Student: The target is the stress-response A/B barrel domain-containing protein from Pseudonocardia.

Target sequence: MLSHTVLFRLRRPFDDEQRAEFVAALRTFAAEAPLTAGPMTVTVNLGVRDPANARFADAALSATFTDAETFTSYLKHPRHQVLATEVLEPACASWLSLQAEVS

Starting nanobody, numbered sequentially along the chain: QVQLVESGGGLVRPGGSLRLSCAASGSTSGISNMGWYRQAPGKQRELVARIYPRFPPEYADSVKGRFTISRDNAKNAVYLQMNSLKPEDTAVYYCNARVYTGGIYDYWGQGTQVTVSS

Folding the sequences together gives this model.
Amino acid sequence: MLSHTVLFRLRRPFDDEQRAEFVAALRTFAAEAPLTAGPMTVTVNLGVRDPANARFADAALSATFTDAETFTSYLKHPRHQVLATEVLEPACASWLSLQAEVS
Amino acid sequence: QVQLVESGGGLVRPGGSLRLSCAASGSTSGISNMGWYRQAPGKQRELVARIYPRFPPEYADSVKGRFTISRDNAKNAVYLQMNSLKPEDTAVYYCNARVYTGGIYDYWGQGTQVTVSS
Repeated sequence: MLSHTVLFRLRRPFDDEQRAEFVAALRTFAAEAPLTAGPMTVTVNLGVRDPANARFADAALSATFTDAETFTSYLKHPRHQVLATEVLEPACASWLSLQAEVS
Repeated sequence: QVQLVESGGGLVRPGGSLRLSCAASGSTSGISNMGWYRQAPGKQRELVARIYPRFPPEYADSVKGRFTISRDNAKNAVYLQMNSLKPEDTAVYYCNARVYTGGIYDYWGQGTQVTVSS
């Protein structure tokens, strides 16, 4: 099993409505995410620490895939590419992605 | 399958204004977003502005507050209003359309020259 986590940092400035639009788009994608081995979850930074600091993410996606081959297919999937071009590219200043083995 | 036609370039004095237009034709239903890039002699092509359906436009720092990108969805056209022009804005300006059709594809216009000179 492969665990996939992506931390997103939004462009600045983004107001509350623009942030809500981003989170809604992530949740819409996650609800029908392709090729996952279970649900994809969306989490949002609580704002406990200063979000202006570039070290802190604004939101995250988490999912599990059967293996690395399935994950590679997910990255190429049309719905993922639409997410990347219509949501991630326009809204994000940066992101960090991690793929890890799950026992 | 997307053709882009730019217009509106020319010679202008410092402090002047120009409005660039780009019309898209062909298989336009797959266009995700559109933008303007520029390339000055001896430099790499750089983003100037890009407009998105759901999120605010993106601008290069060097043009923020002076340039405005807009889109007419009915005409499949994108515009760049360029105010307070400076000599360093001199470049060939290219329209770009990013298209999703089972992959991500970039389409480019032929470019339009903008020259800002005394």

Tutor: All structures and binding outcomes here are computed predictions, not assay measurements.

Student: What does Y52->V do in the binder's CDR2?

Tutor: It scores far below the starting design, our template. Tyrosine rests against target P90, whereas the valine candidate has no reliable placement. A short, branched side chain may be a poor substitute for a ring lying against proline.

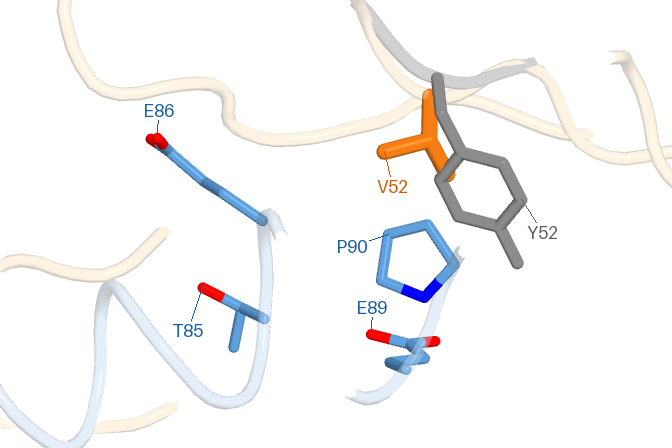
Y52->V overlaid on the template's pose, with the old side chain gray, the new orange, and target T85, E86, E89 and P90 blue. Each close-up shows one of several predicted models, with close polar atoms joined by dashes; only those that persist from model to model count as bonds in the text.

Student: And Y100->I in CDR3?

Tutor: This is predicted to be helpful, and becomes the template. Tyrosine touched target P78, Q81 and V82 and hydrogen-bonded to P78's backbone. Isoleucine lies against Q81, V82 and T85, while binder S32, N33 and G103 gain hydrogen bonds. Less bulk may let the loops settle against this helix.

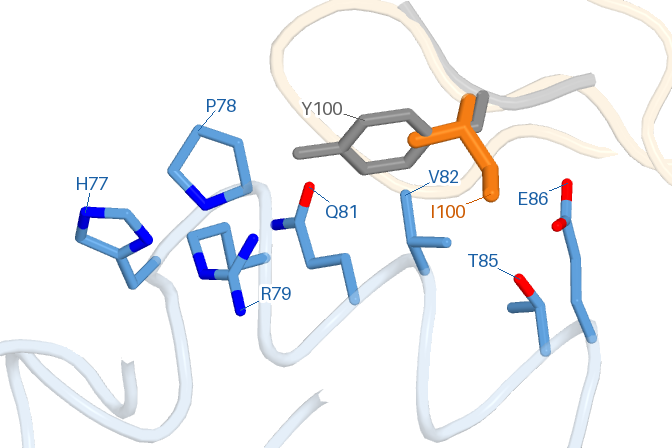
Y100->I beside target P78, Q81, V82 and T85.

Student: What about nearby I104->V?

Tutor: It scores above the template and is carried forward. Valine, one carbon smaller, keeps target Q81 but gives up T85. Binder I100 shifts from target Q81 to E86, and hydrogen bonds from binder N33 and G103 disappear, so the contacts don't readily explain the gain.

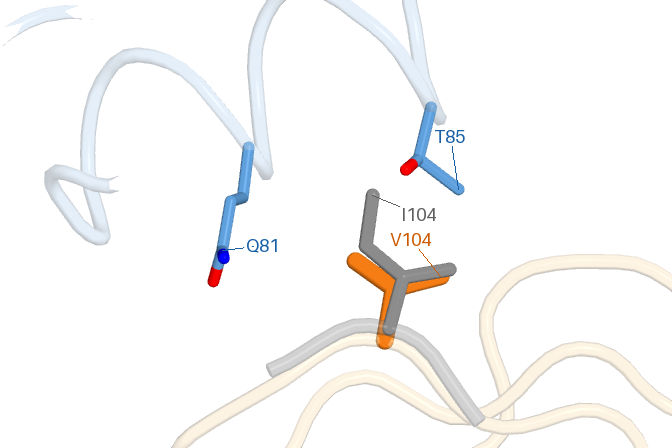
I104->V with target Q81 and T85.

Student: How does Y52->N fare?

Tutor: It is predicted to be harmful. Asparagine still reaches target P90, but its small polar amide probably covers proline less well than an aromatic ring.

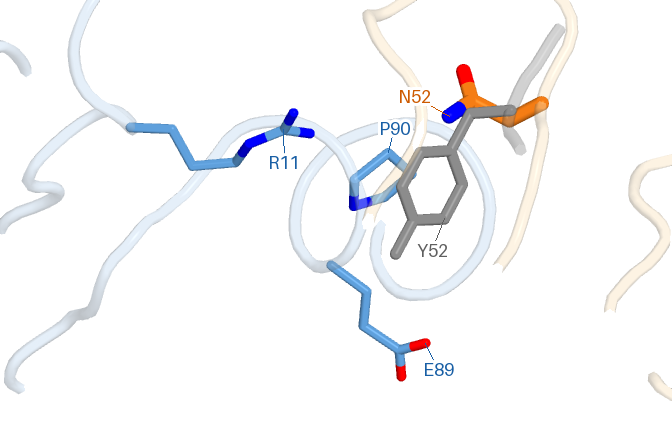
Y52->N near target R11, E89 and P90.

Student: Suppose N33->V in CDR1 accompanies F55->E, P56->L and P57->D in CDR2?

Tutor: Together they are predicted to be very damaging, leaving no trustworthy complex. Binder F55 sat among target F14, E21, F22, V87, P90 and A91, and binder P56 touched target F14 and Q18. Putting a negative charge in that largely hydrophobic pocket is a plausible cause, though no substitution is isolated.

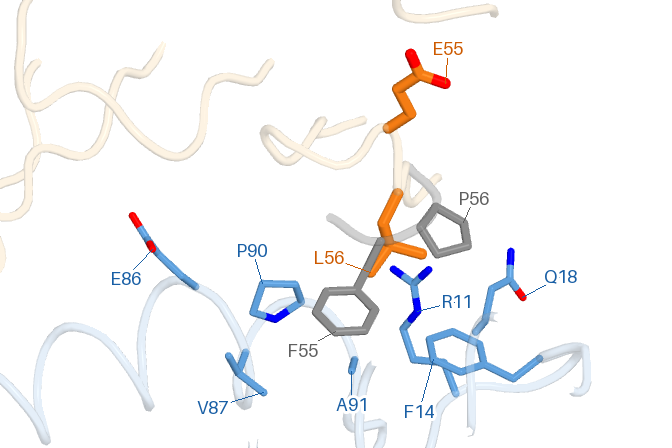
F55->E and P56->L overlaid on the template's pose near target F14, Q18, V87 and P90.

Student: And S32->L in CDR1 with R98->Q, G102->R and Y105->G in CDR3?

Tutor: That candidate scores far below the template, with its docking uncertain. Binder S32 hydrogen-bonded to target E86, and binder R98 formed a salt bridge with target E89; the other positions had no stable contacts. Neutral glutamine cannot supply that charge pairing, which may contribute.

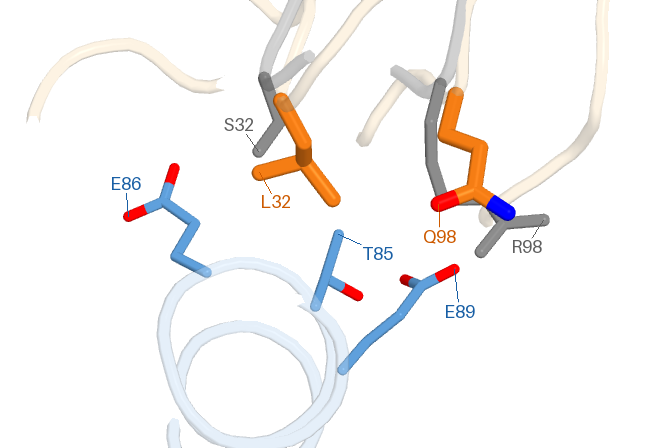
R98->Q and S32->L overlaid on the template's pose near target T85, E86 and E89.

Student: What of R54->I, F55->Y and P56->F in CDR2, plus G103->N in CDR3?

Tutor: The set is predicted to be very harmful, and no dependable arrangement emerges. It removes binder R54's salt bridge to target E21 and adds a hydroxyl and bulk around the hydrophobic pocket. Any of the changes could matter.

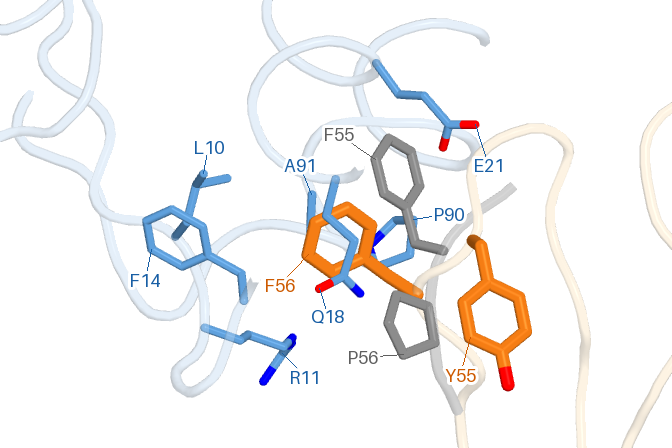
F55->Y and P56->F with target F14, Q18, E21 and P90.

Student: What does S32->L do alone?

Tutor: It is predicted to be harmless, scoring about level, and isn't kept. Leucine trades the hydrogen bond to target E86 for packing against T85 and E86. By itself, then, it doesn't account for the earlier combination's drop.

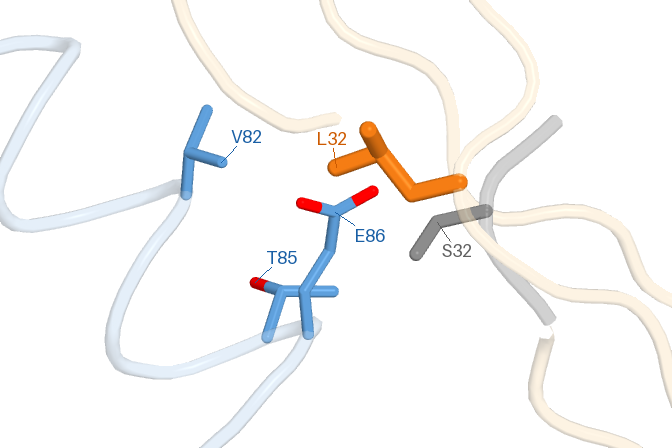
S32->L beside target V82, T85 and E86.

Student: And Y52->G?

Tutor: It scores below the template. Without a side chain, the contact with target P90 vanishes. Binder S32, N33 and P53 gain contacts at target T85 or E86, perhaps explaining why glycine costs less than valine did, although the templates differ.

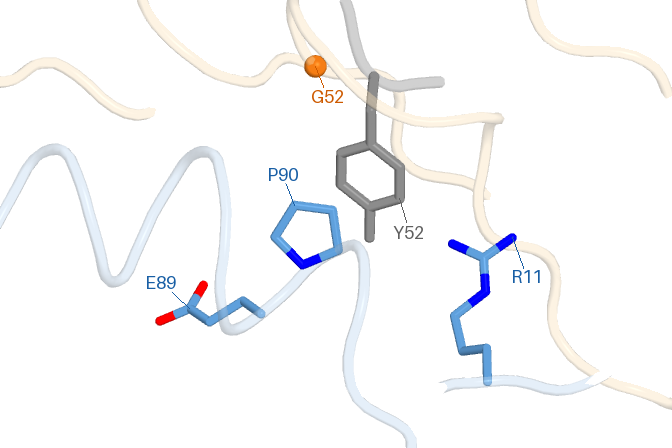
Y52->G near target R11, E89 and P90.

Student: How about S32->L, E58->L, I100->L and Y105->G, spanning all three loops?

Tutor: This combination is predicted to be advantageous and becomes the template. In CDR2, E58 only grazed target R11, whereas leucine lies against R11, E89 and P90, plausibly adding nonpolar surface while removing a negative charge near E89. Binder L32 meets target E86, binder L100 keeps only target V82, and binder position 105 still has no lasting contact. Binder N33 and Y52 gain hydrogen bonds to target T85 and E89 respectively, while binder P56 loses its backbone bond to target R11. No single substitution can take the credit.

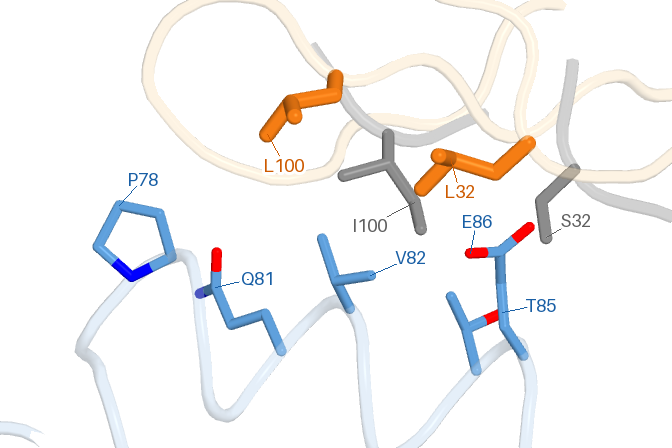
I100->L and S32->L with target V82, T85 and E86.

Student: What happens with R98->H?

Tutor: It is predicted to be severely damaging, with no convincing placement. Arginine hydrogen-bonded to target T85 and paired with E89. Histidine is shorter and mostly uncharged, suggesting that reach and positive charge matter here.

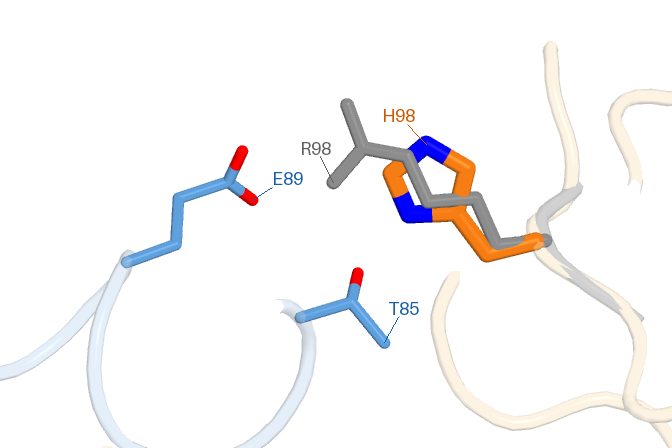
R98->H overlaid on the template's pose near target T85 and E89.

Student: And L32->I with Y52->Q, P53->R and R54->K in CDR2?

Tutor: They score far below the template, and the complex is unresolved. Lysine keeps the charge that paired with target E21, but glutamine lacks the ring that covered target E89 and P90, and replacing proline may loosen the loop. Their effects can't be separated.

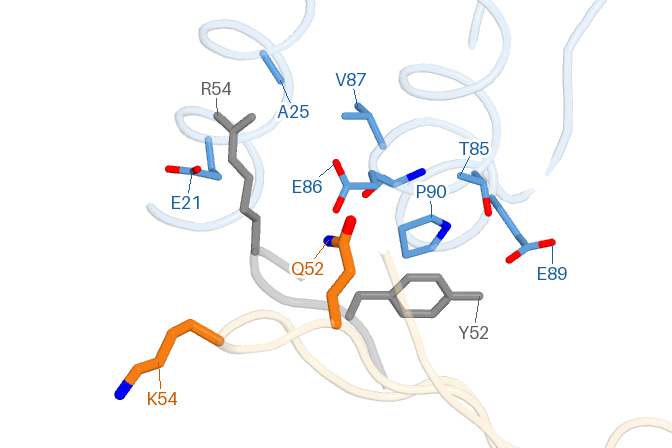
Y52->Q and R54->K overlaid on the template's pose near target E21, E89 and P90.

Student: What about Y52->M?

Tutor: Methionine is predicted to be very harmful, giving no reliable docking. Although hydrophobic, it lacks tyrosine's flat face and the hydroxyl that bonded to target E89. Greasiness alone seems insufficient.

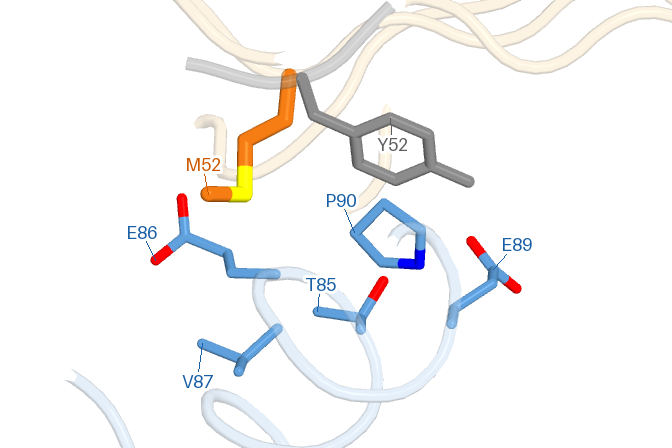
Y52->M overlaid on the template's pose near target E86, E89 and P90.

Student: How does N33->D in CDR1 compare?

Tutor: It is predicted to be tolerated, with little change, so the template stays. Asparagine's hydrogen bonds to target T85 give way to aspartate touching the like-charged E86. That looks unfavorable, and the contacts don't explain the even result.

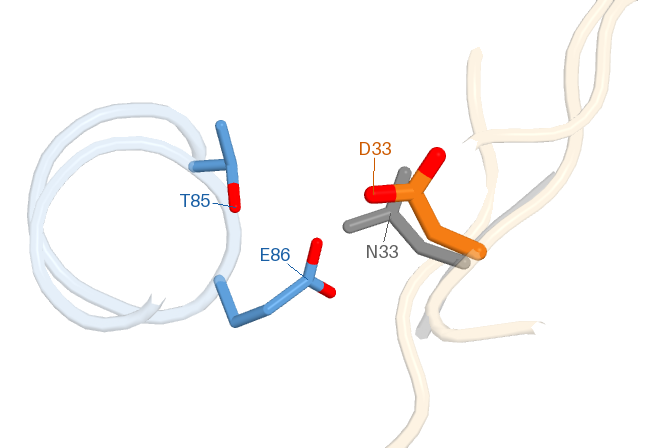
N33->D beside target T85 and E86.

Student: And G103->R in CDR3?

Tutor: This scores far below the template. Glycine only brushed target P78 and Q81, and arginine finds no stable partner. Binder N33, R98 and V104 lose hydrogen bonds, so glycine may permit a loop shape that supports other contacts.

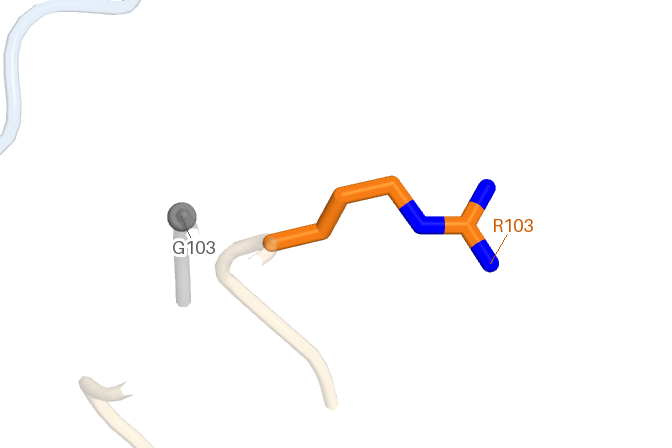
G103->R, with the template overlaid on the candidate's pose.

Student: What does L58->W do?

Tutor: It is predicted to be damaging. Leucine fitted against target R11, E89 and P90, but tryptophan merely skims R11, and binder N33 and R98 lose hydrogen bonds to target T85. The larger side chain probably doesn't fit.

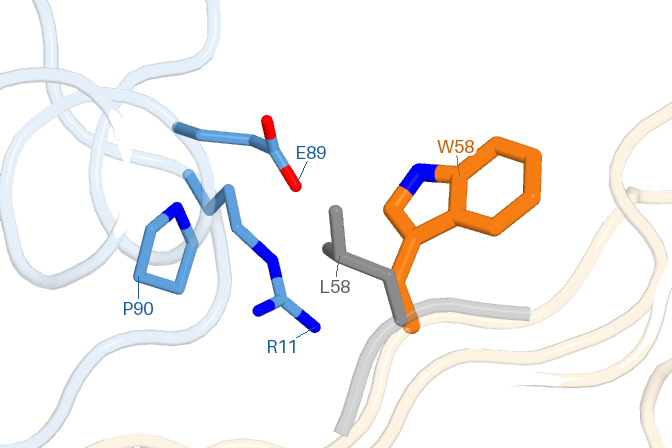
L58->W with target R11, E89 and P90.

Student: What about Y52->M with L100->V, G103->T and V104->T?

Tutor: The candidate scores far below the template and can't be placed with confidence. Methionine already had that effect alone, so little can be inferred about the CDR3 substitutions, at positions that faced target Q81 and V82.

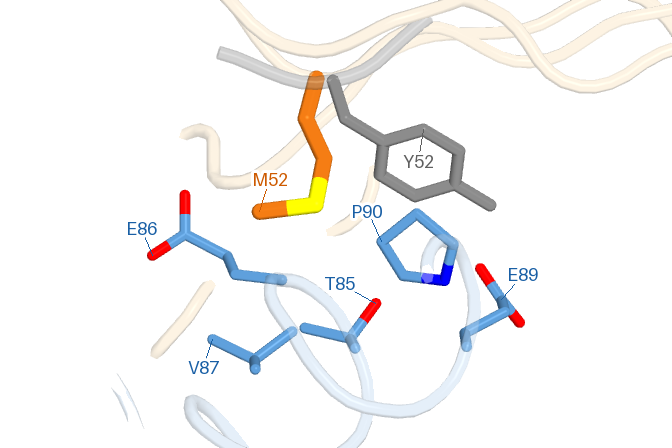
Y52->M overlaid on the template's pose near target T85, E89 and P90.

Student: And P53->S?

Tutor: It scores about level with the template and isn't adopted. Either residue makes only glancing contact with target E86, to which binder N33 gains a hydrogen bond. Proline's rigidity seems dispensable here.

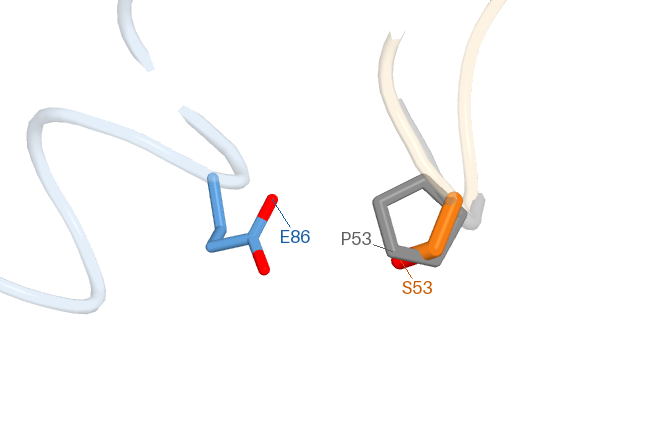
P53->S beside target E86.

Student: Which design is best overall?

Tutor: The one carrying S32->L, E58->L, Y100->L, I104->V and Y105->G. It scores far above the start and has a confidently predicted interface.

Its sequence is: QVQLVESGGGLVRPGGSLRLSCAASGSTSGILNMGWYRQAPGKQRELVARIYPRFPPLYADSVKGRFTISRDNAKNAVYLQMNSLKPEDTAVYYCNARVLTGGVGDYWGQGTQVTVSS

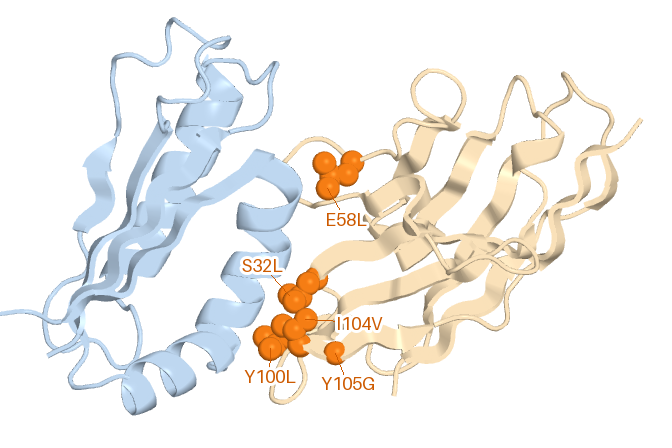
The final complex, with the target pale blue, the binder pale orange, and side chains that differ from the start as orange spheres.

Student: So what does this target want from a binder?

Tutor: The predictions favor a nonpolar CDR2 surface flanked by positive charges. Binder F55 fills the pocket around target F14, F22 and V87, binder Y52 and L58 cover target E89 and P90, and binder R54 and R98 pair with target E21 and E89. Single substitutions support Y52, L58 and R98, while the case for F55 and R54 rests on contacts and combined changes.

Along the target helix bearing Q81 and V82, the predictions favor modest aliphatic side chains at binder positions 100 and 104, with glycine at 103. Binder positions 32, 33 and 53 allow some variation. The changes to avoid, by these predictions, are removing the ring at 52, shortening and neutralizing 98, adding bulk at 58 or 103, and probably putting charge into the pocket at 55.